# Reading a nanobody's interface with a ChrR-like cupin

The target is a ChrR-like cupin domain-containing protein from Streptomyces: MAGTEALARIDPVELYPGVTAHVLDWTSPADGSDPLPREAYVRFAPGSGYTEPDHHGDTSEIVVVVDGELQDEAGSYPVGSRIRGAQGSTHTPRSEQGCLLYVYFPQR

The starting binder is a nanobody: EVQLVESGGGLVQPGRSLTLSCAASGFTVSIYLMGWYRQAPGKQRELVAAIVGNRLFYADSVKGRFTISRDNAKNSIYLQMNSLRPEDTALYYCAAQRVFHGYYYWGQGTQVTVSS

A model of the two together, with the target as the first chain:
Amino acid sequence: MAGTEALARIDPVELYPGVTAHVLDWTSPADGSDPLPREAYVRFAPGSGYTEPDHHGDTSEIVVVVDGELQDEAGSYPVGSRIRGAQGSTHTPRSEQGCLLYVYFPQR
Amino acid sequence: EVQLVESGGGLVQPGRSLTLSCAASGFTVSIYLMGWYRQAPGKQRELVAAIVGNRLFYADSVKGRFTISRDNAKNSIYLQMNSLRPEDTALYYCAAQRVFHGYYYWGQGTQVTVSS
């Protein structure tokens, strides 16, 4: 239950209606740099999705489907799927049944 | 239309305090990463403080002296600046970003000058 307990203690940030992020780790702004998410869980309520395209402009990301199923223009991604969002790529993810994702930015 | 309007800057002596305000319109501050940035002449703009959800971030140079806060009812953020030093002299900007991959929205800035 460690992952569920960790999410309960991390205040969510709403990205879009029904889509929330629980950021686990931020880059440090100690030297005046911007705080950027390094790791997060992202939860999609049933029927929710991004309402505009997700652009991976400055860096790549890794998405792992932890629970439920994610959909985008290329298809469906069940539990255990590992999706690489290449730098410069774009897609519009959604989830009919709802899902939980682990998102990681390896170059941050 | 998104707008951020800063106020509260001025000329103060070292050791004194100022409170900066940023009123936002066109979006809700509680769901954005809100921040204060500053830029001194000839220097790069740097983050001073940020608030997102219940998380607070501070640059090391201001930690313990500055406090960021958010008032959702007024759709505003604030920067309480205590124990001001000449090196805090800068144009201070309010900024907003949607977490993950939003665009930054910037105010026009409010000048803070700390001098004898």

The site combines target strands, bearing Leu15, Trp26 and Phe105, with a loop that includes Pro29, Asp34 and Pro35. The binder's framework lies along that loop, its CDR1 and CDR2 meet target Trp26, and its CDR3 reaches into a hydrophobic patch.

Numbering is sequential along each chain and follows no antibody scheme. All structures, and all verdicts on whether binding rises, falls or holds, are computed rather than measured.

## Trial 1: F57I

Q: Binder Phe57, in CDR2, rests against target Trp26, Pro29 and Pro35. What happens with isoleucine there?

A: The replacement is computed to be unfavorable and is dropped. Ile57 keeps both prolines but loses Trp26, and binder His101 stops packing against target Asp54. The smaller side chain probably cannot span the surface that the ring covers.

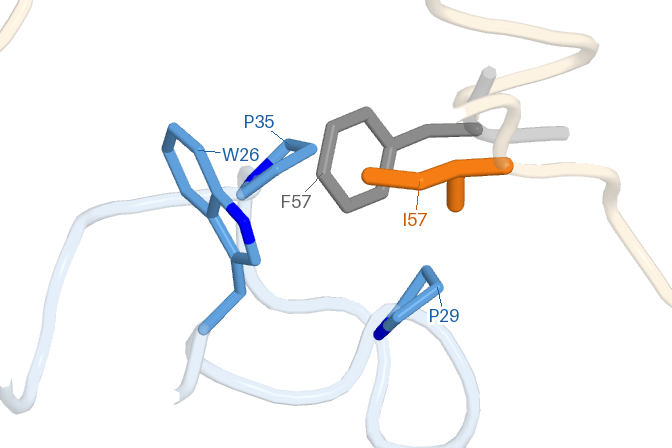
F57I, with the old side chain in gray, the new one in orange, and target Trp26, Pro29 and Pro35 in blue. Each close-up shows one of several predicted models, with close polar atoms joined by dashes; the text goes by what most predictions agree on, which may be fewer bonds.

## Trial 2: F57T

Q: What if threonine takes binder Phe57's place against the same target tryptophan and prolines?

A: This is computed to be unfavorable, so Phe57 stays. The model cannot place the binder reliably, leaving the new contacts unknown. A small polar side chain is probably a poor match for these rings.

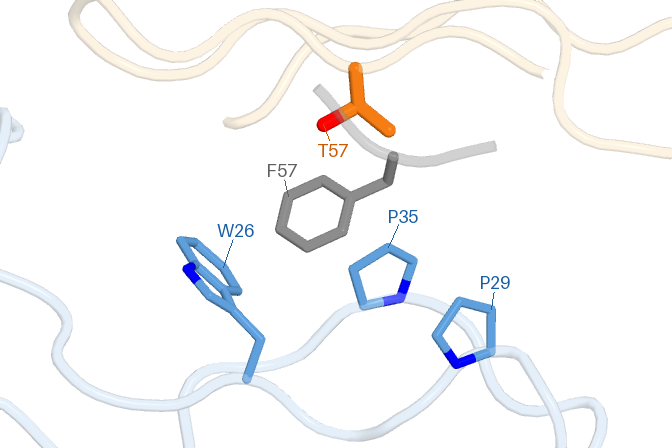
F57T beside target Trp26, Pro29 and Pro35.

## Trial 3: R55Y/F57Y

Q: In binder CDR2, Arg55 grazes target Trp26, while Phe57 packs against it. Suppose both become tyrosine?

A: Computed to be strongly unfavorable, the pair is discarded. No dependable binding geometry emerges. A hydroxyl at position 57 may be hard to accommodate against a nonpolar surface, but either replacement could be responsible.

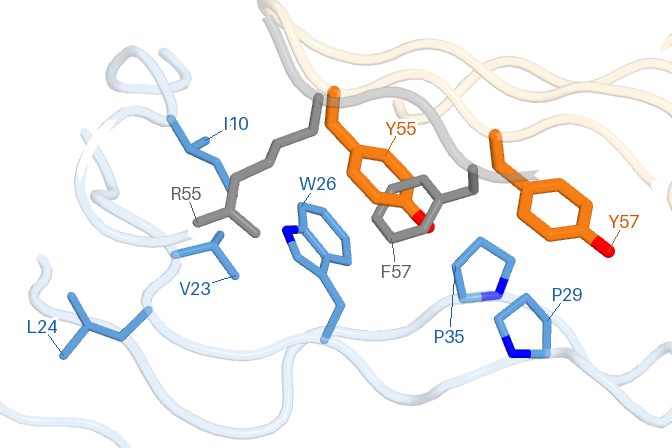
R55Y/F57Y with target Ile10, Val23, Leu24, Trp26, Pro29 and Pro35.

## Trial 4: F100Q/H101Y

Q: In binder CDR3, Phe100 nestles among target Leu15, Ala21, Pro37, Ala40, Val42 and Phe105, and His101 hydrogen-bonds to target Asp54. How do glutamine and tyrosine fare in their places?

A: They are computed to be unfavorable, and the starting design stands. The modelled complex is uncertain. Burying a polar amide among hydrophobic residues is plausibly costly, though losing the histidine may also matter.

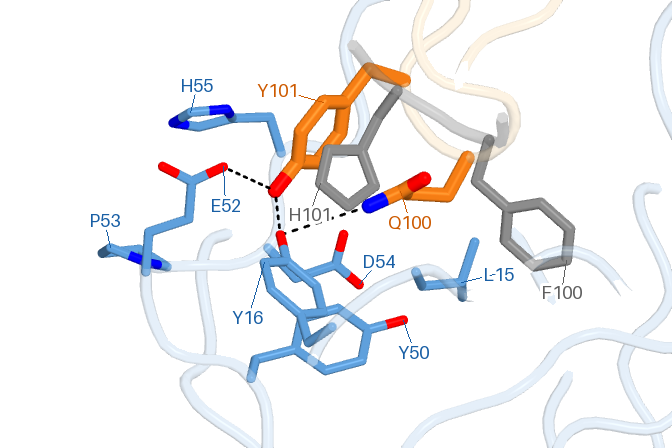
F100Q/H101Y with target Leu15, Tyr16, Tyr50 and Glu52 through His55.

## Trial 5: N54R/F57Y

Q: Binder Asn54, in CDR2, touches target Asp11, and binder Phe57 covers target Trp26 and the prolines. What follows from arginine at 54 and tyrosine at 57?

A: The combination is computed to be strongly unfavorable and is set aside. Without a trustworthy structure, no salt bridge to Asp11 can be claimed. Tyr57 is shared with trial 3, which casts suspicion on it without isolating it.

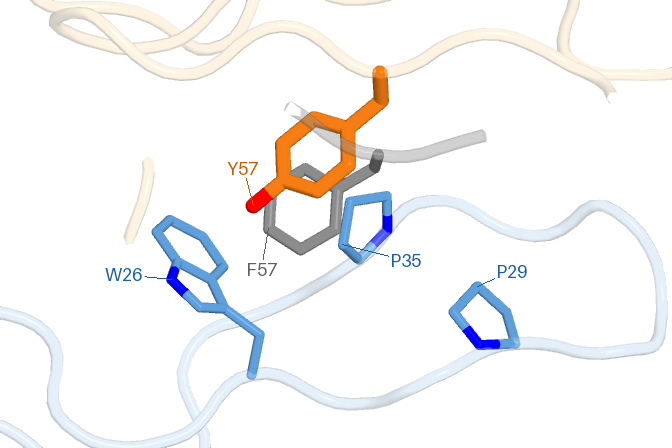
F57Y near target Trp26, Pro29 and Pro35.

## Trial 6: A50V/A59Y

Q: In binder CDR2, Ala50 brushes target Pro35, and Ala59 skims target Pro29 and Ala30. What comes of enlarging them to valine and tyrosine?

A: The change is computed to be neutral, so the alanines remain. Val50 now packs against Pro35 and Tyr59 against target Gly32, but binder Leu47 loses Pro35. The gains and the loss may cancel.

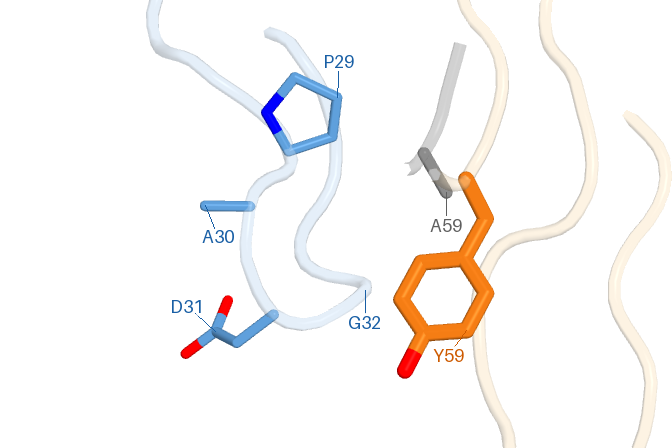
A59Y alongside target Pro29, Ala30, Asp31 and Gly32.

## Trial 7: F57V/R98V

Q: Binder Phe57 lies on the target's Trp26 patch, while binder Arg98, in CDR3, only just reaches target Leu15, Tyr16 and Glu52. What if both become valine?

A: The result is computed to be strongly unfavorable, and neither is kept. The binder's placement is unreliable. Too little reach at position 57 would fit the isoleucine and threonine results, and removing the arginine may add to the cost.

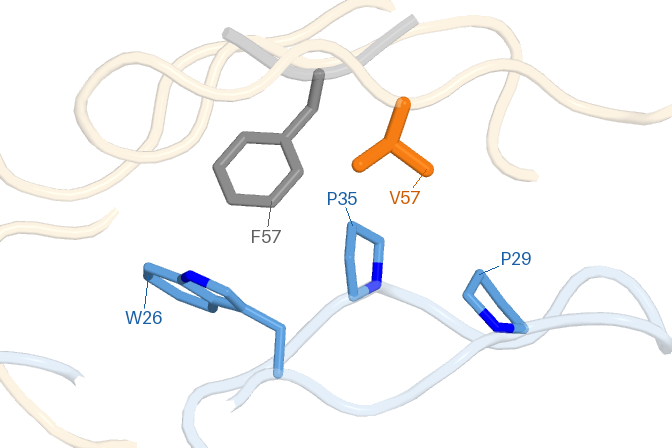
F57V with target Trp26, Pro29 and Pro35.

## Trial 8: L33V/F100R

Q: Binder Leu33, in CDR1, contacts target Trp26, and binder Phe100 occupies the hydrophobic patch. How does the design respond to valine at 33 and arginine at 100?

A: This pair is computed to be strongly unfavorable and is rejected. The prediction is too uncertain to show contacts. A charge in nonpolar surroundings is a likely burden, although the shorter side chain at 33 could contribute.

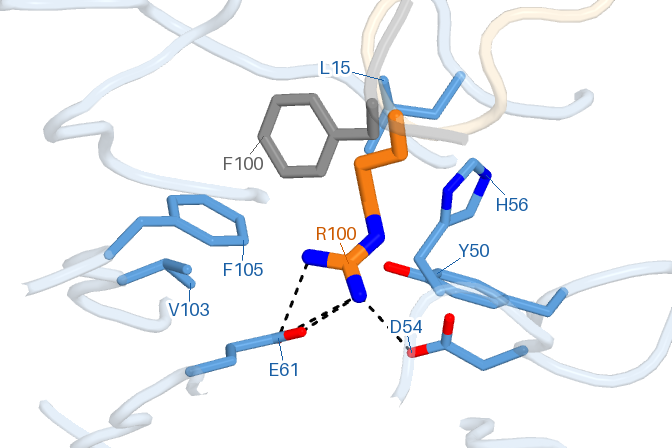
F100R with target Leu15, Tyr50, Asp54, His56, Glu61, Val103 and Phe105.

## Trial 9: F57V/A59W

Q: Binder Phe57 and, more lightly, Ala59 both meet the target around Pro29. What if the first shrinks to valine while the second grows to tryptophan?

A: The exchange is computed to be strongly unfavorable, leaving the starting sequence as the best design so far. No convincing arrangement is found. A ring at 59 apparently cannot make up for the one removed at 57.

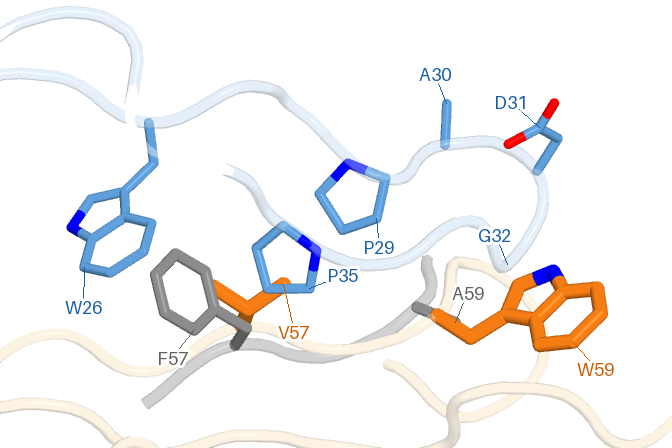
F57V/A59W with target Trp26, Pro29 through Gly32, and Pro35.

## Trial 10: G102D

Q: Binder Gly102, in CDR3, has no consistent contact with the target. What does aspartate do here?

A: It is computed to be strongly favorable and is carried forward. Asp102 hydrogen-bonds to target His55 and lies against target Gly57. Binder Arg55 gains a hydrogen bond to the backbone of target Val23, while binder His101 loses its packing with target Asp54. The new contacts may help, but so may simply replacing a flexible glycine, which could steady CDR3.

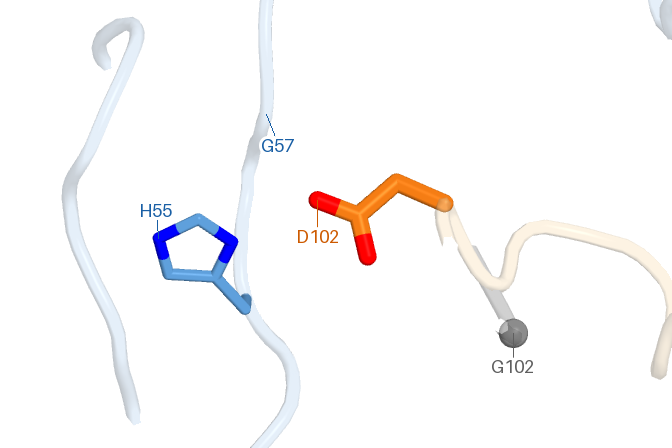
G102D near target His55 and Gly57, with the old binder superimposed on the new pose.

## Trial 11: Y103S

Q: The next binder residue, Tyr103, has no regular partner on the target. What happens when it becomes serine?

A: The effect is computed to be neutral, and Tyr103 is retained. Serine makes no lasting contact either, suggesting that this side chain matters little to the interface.

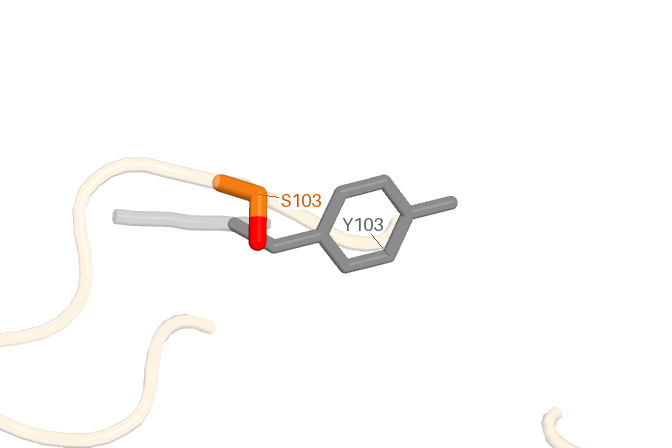
Y103S, with no target residue near enough to draw.

## Trial 12: I31K/F100L

Q: Binder Ile31, in CDR1, grazes target Val13 and Glu14, and binder Phe100 fills the hydrophobic patch. What about lysine at 31 with leucine at 100?

A: Together they are computed to be favorable, and both join Asp102 in the best design so far. Lys31 forms a salt bridge with Glu14, and Leu100 keeps target Pro37, Ala40 and Phe105. Binder Arg98 gains a hydrogen bond to target Tyr16, and binder His101 meets target Tyr50. Binder Val52 and Val99 lose target Val13 and Trp26, respectively.

Leucine may preserve the hydrophobic fit while letting CDR3 settle differently, but this trial cannot divide the credit.

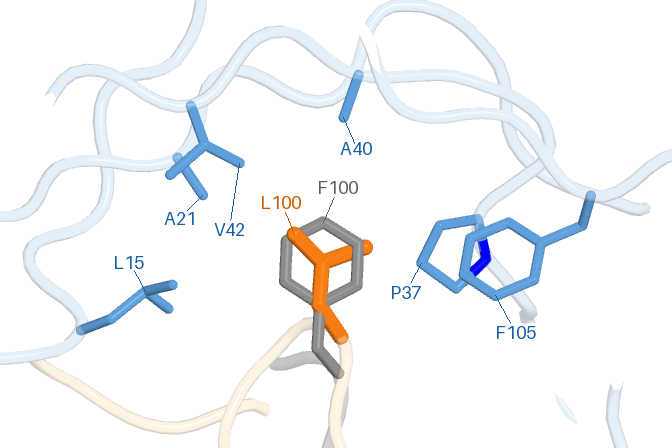
F100L among target Leu15, Ala21, Pro37, Ala40, Val42 and Phe105.

## Trial 13: V52L/V99N

Q: Binder Val52, in CDR2, sits against target Trp26, and binder Val99, in CDR3, against target Leu15. How do leucine at 52 and asparagine at 99 compare?

A: They are computed to be strongly unfavorable, so both valines stay. The complex cannot be modelled with confidence. Leucine might crowd the tryptophan, or asparagine might bring an unsatisfied polar group against Leu15.

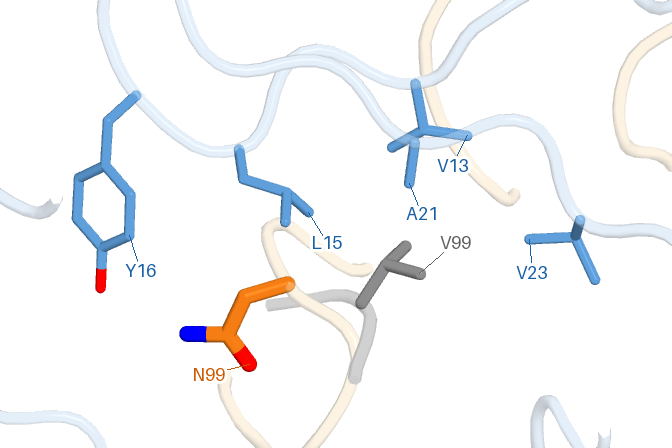
V99N with target Val13, Leu15, Tyr16, Ala21 and Val23.

## Trial 14: K31M

Q: Binder Lys31 pairs its charge with target Glu14. What is the effect of uncharged methionine?

A: The replacement is computed to be neutral, and lysine remains. Met31 rests on target Glu14 and Tyr16. The salt bridge seems dispensable, perhaps because water competes for both charges.

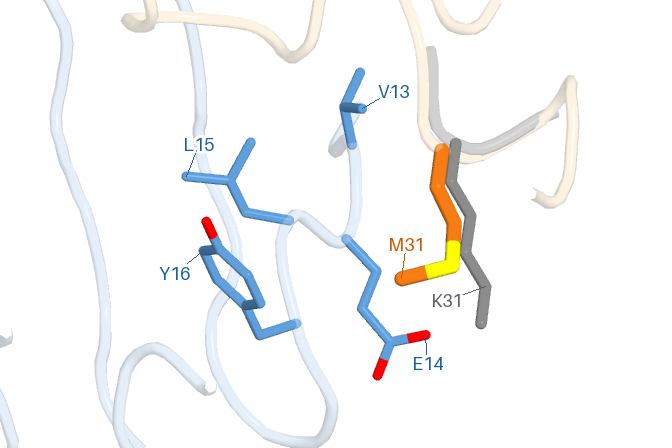
K31M beside target Val13, Glu14, Leu15 and Tyr16.

## Trial 15: K31N/D102T

Q: Binder Lys31 pairs with target Glu14, and binder Asp102 now hydrogen-bonds to the backbone of target Gly57. Suppose they become asparagine and threonine?

A: Computed to be neutral, the pair is not adopted. Asn31 only brushes target Val13 and Glu14, as Thr102 does Gly57. Binder Val99 picks up target Val13, and binder Tyr104 loses its hydrogen bond to target Asp34. Aspartate's own contacts therefore may not explain the gain in trial 10, whereas a steadier loop would fit both results.

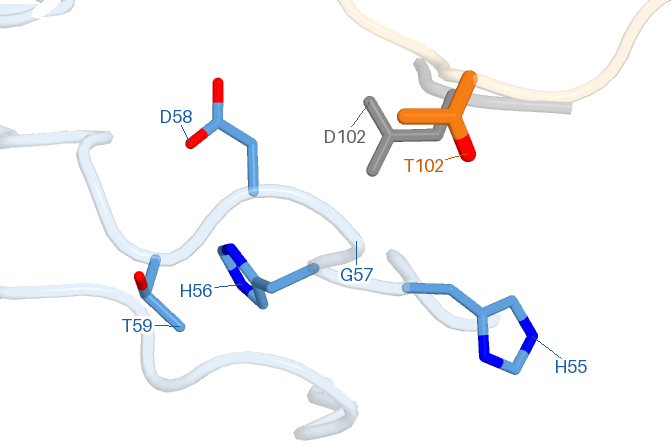
D102T with target His55 through Thr59.

## Trial 16: R55E/D102T

Q: Binder Arg55 now forms a salt bridge with target Asp11 and leans on target Trp26, while binder Asp102 bonds to target Gly57. What happens with glutamate at 55 and threonine at 102?

A: This combination is computed to be strongly unfavorable and is dropped. Glu55 scarcely reaches Trp26, and Thr102 has no stable contact. Binder Arg98 loses target Tyr16 and Glu52, although binder Lys31 gains a backbone hydrogen bond with target Glu14 and binder Val99 meets target Val13.

Since Thr102 is tolerated in trial 15, the likelier cause is Glu55, whose negative charge could repel Asp11. It is not tested alone, however.

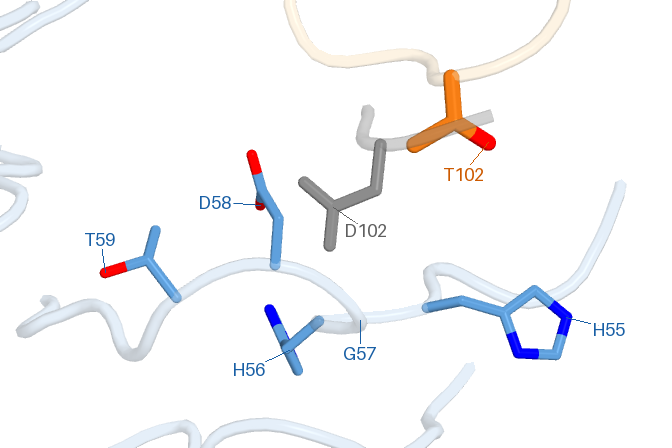
D102T near target His55, His56, Gly57, Asp58 and Thr59.

## Trial 17: H101L

Q: Binder His101, in CDR3, now packs against target Tyr16 and Tyr50 and hydrogen-bonds to the former. How does leucine fare there?

A: It is computed to be unfavorable, so histidine stays. Leu101 makes only glancing contact with target Tyr16, Tyr50, Glu52 and Asp54. Binder Arg98 also loses its hydrogen bond to Tyr16, and binder Leu100 loses target Ala40. A flat, polar ring probably suits the tyrosines and helps position its neighbours.

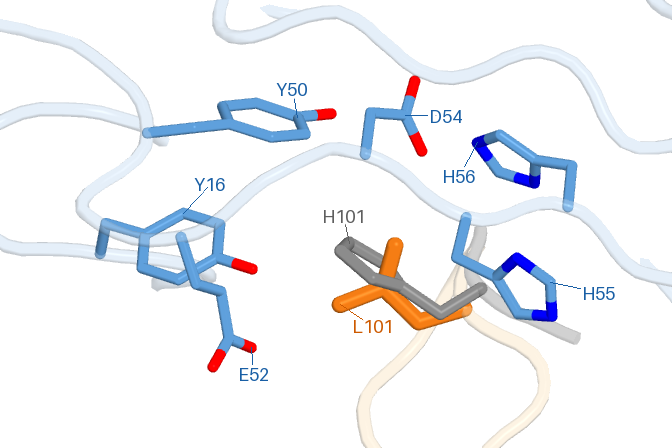
H101L with target Tyr16, Tyr50, Glu52 and Asp54 through His56.

## The overall best design

The best design carries I31K/F100L/G102D. Relative to the start it is computed to be strongly favorable, and its interface is predicted with confidence.

Its sequence is: EVQLVESGGGLVQPGRSLTLSCAASGFTVSKYLMGWYRQAPGKQRELVAAIVGNRLFYADSVKGRFTISRDNAKNSIYLQMNSLRPEDTALYYCAAQRVLHDYYYWGQGTQVTVSS

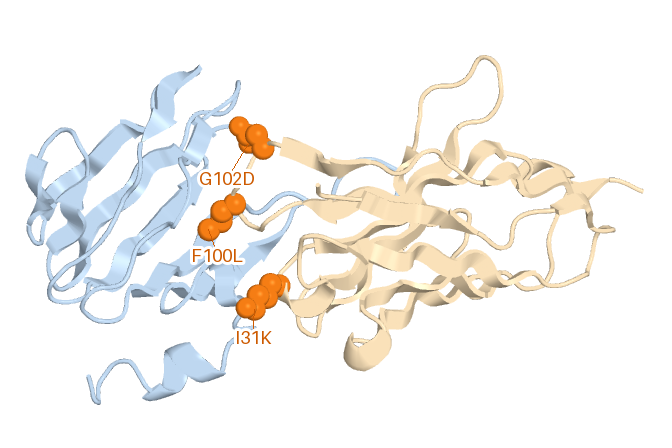
The whole final complex, with the target in pale blue, the binder in pale orange and the I31K/F100L/G102D side chains as orange spheres.

## What this target wants from a binder

The predictions favor two hydrophobic anchors. One is binder Phe57 across target Trp26, Pro29 and Pro35, with binder Leu33 and Val52 also on the tryptophan. The other is a nonpolar residue at binder position 100, leucine in the best design, against target Pro37, Ala40 and Phe105, with binder Val99 on target Leu15. Framework residues Tyr37, Leu47 and Asp60 of the binder hold the target's loop in the model, though no trial varies them.

Around these anchors, the predictions favor polar partners: binder Arg55 by target Asp11, and binder Arg98 and His101 by target Tyr16. Aspartate is much preferred to glycine at binder position 102, where threonine may also serve. Binder positions 31 and 103 tolerate variety, and enlarging 50 and 59 together brings no predicted gain.

The predictions argue against shrinking binder Phe57 or putting leucine at 101. Less certainly, because the evidence comes from paired replacements, they also discourage tyrosine at 57, polar or charged side chains at 99 and 100, and a negative charge at 55.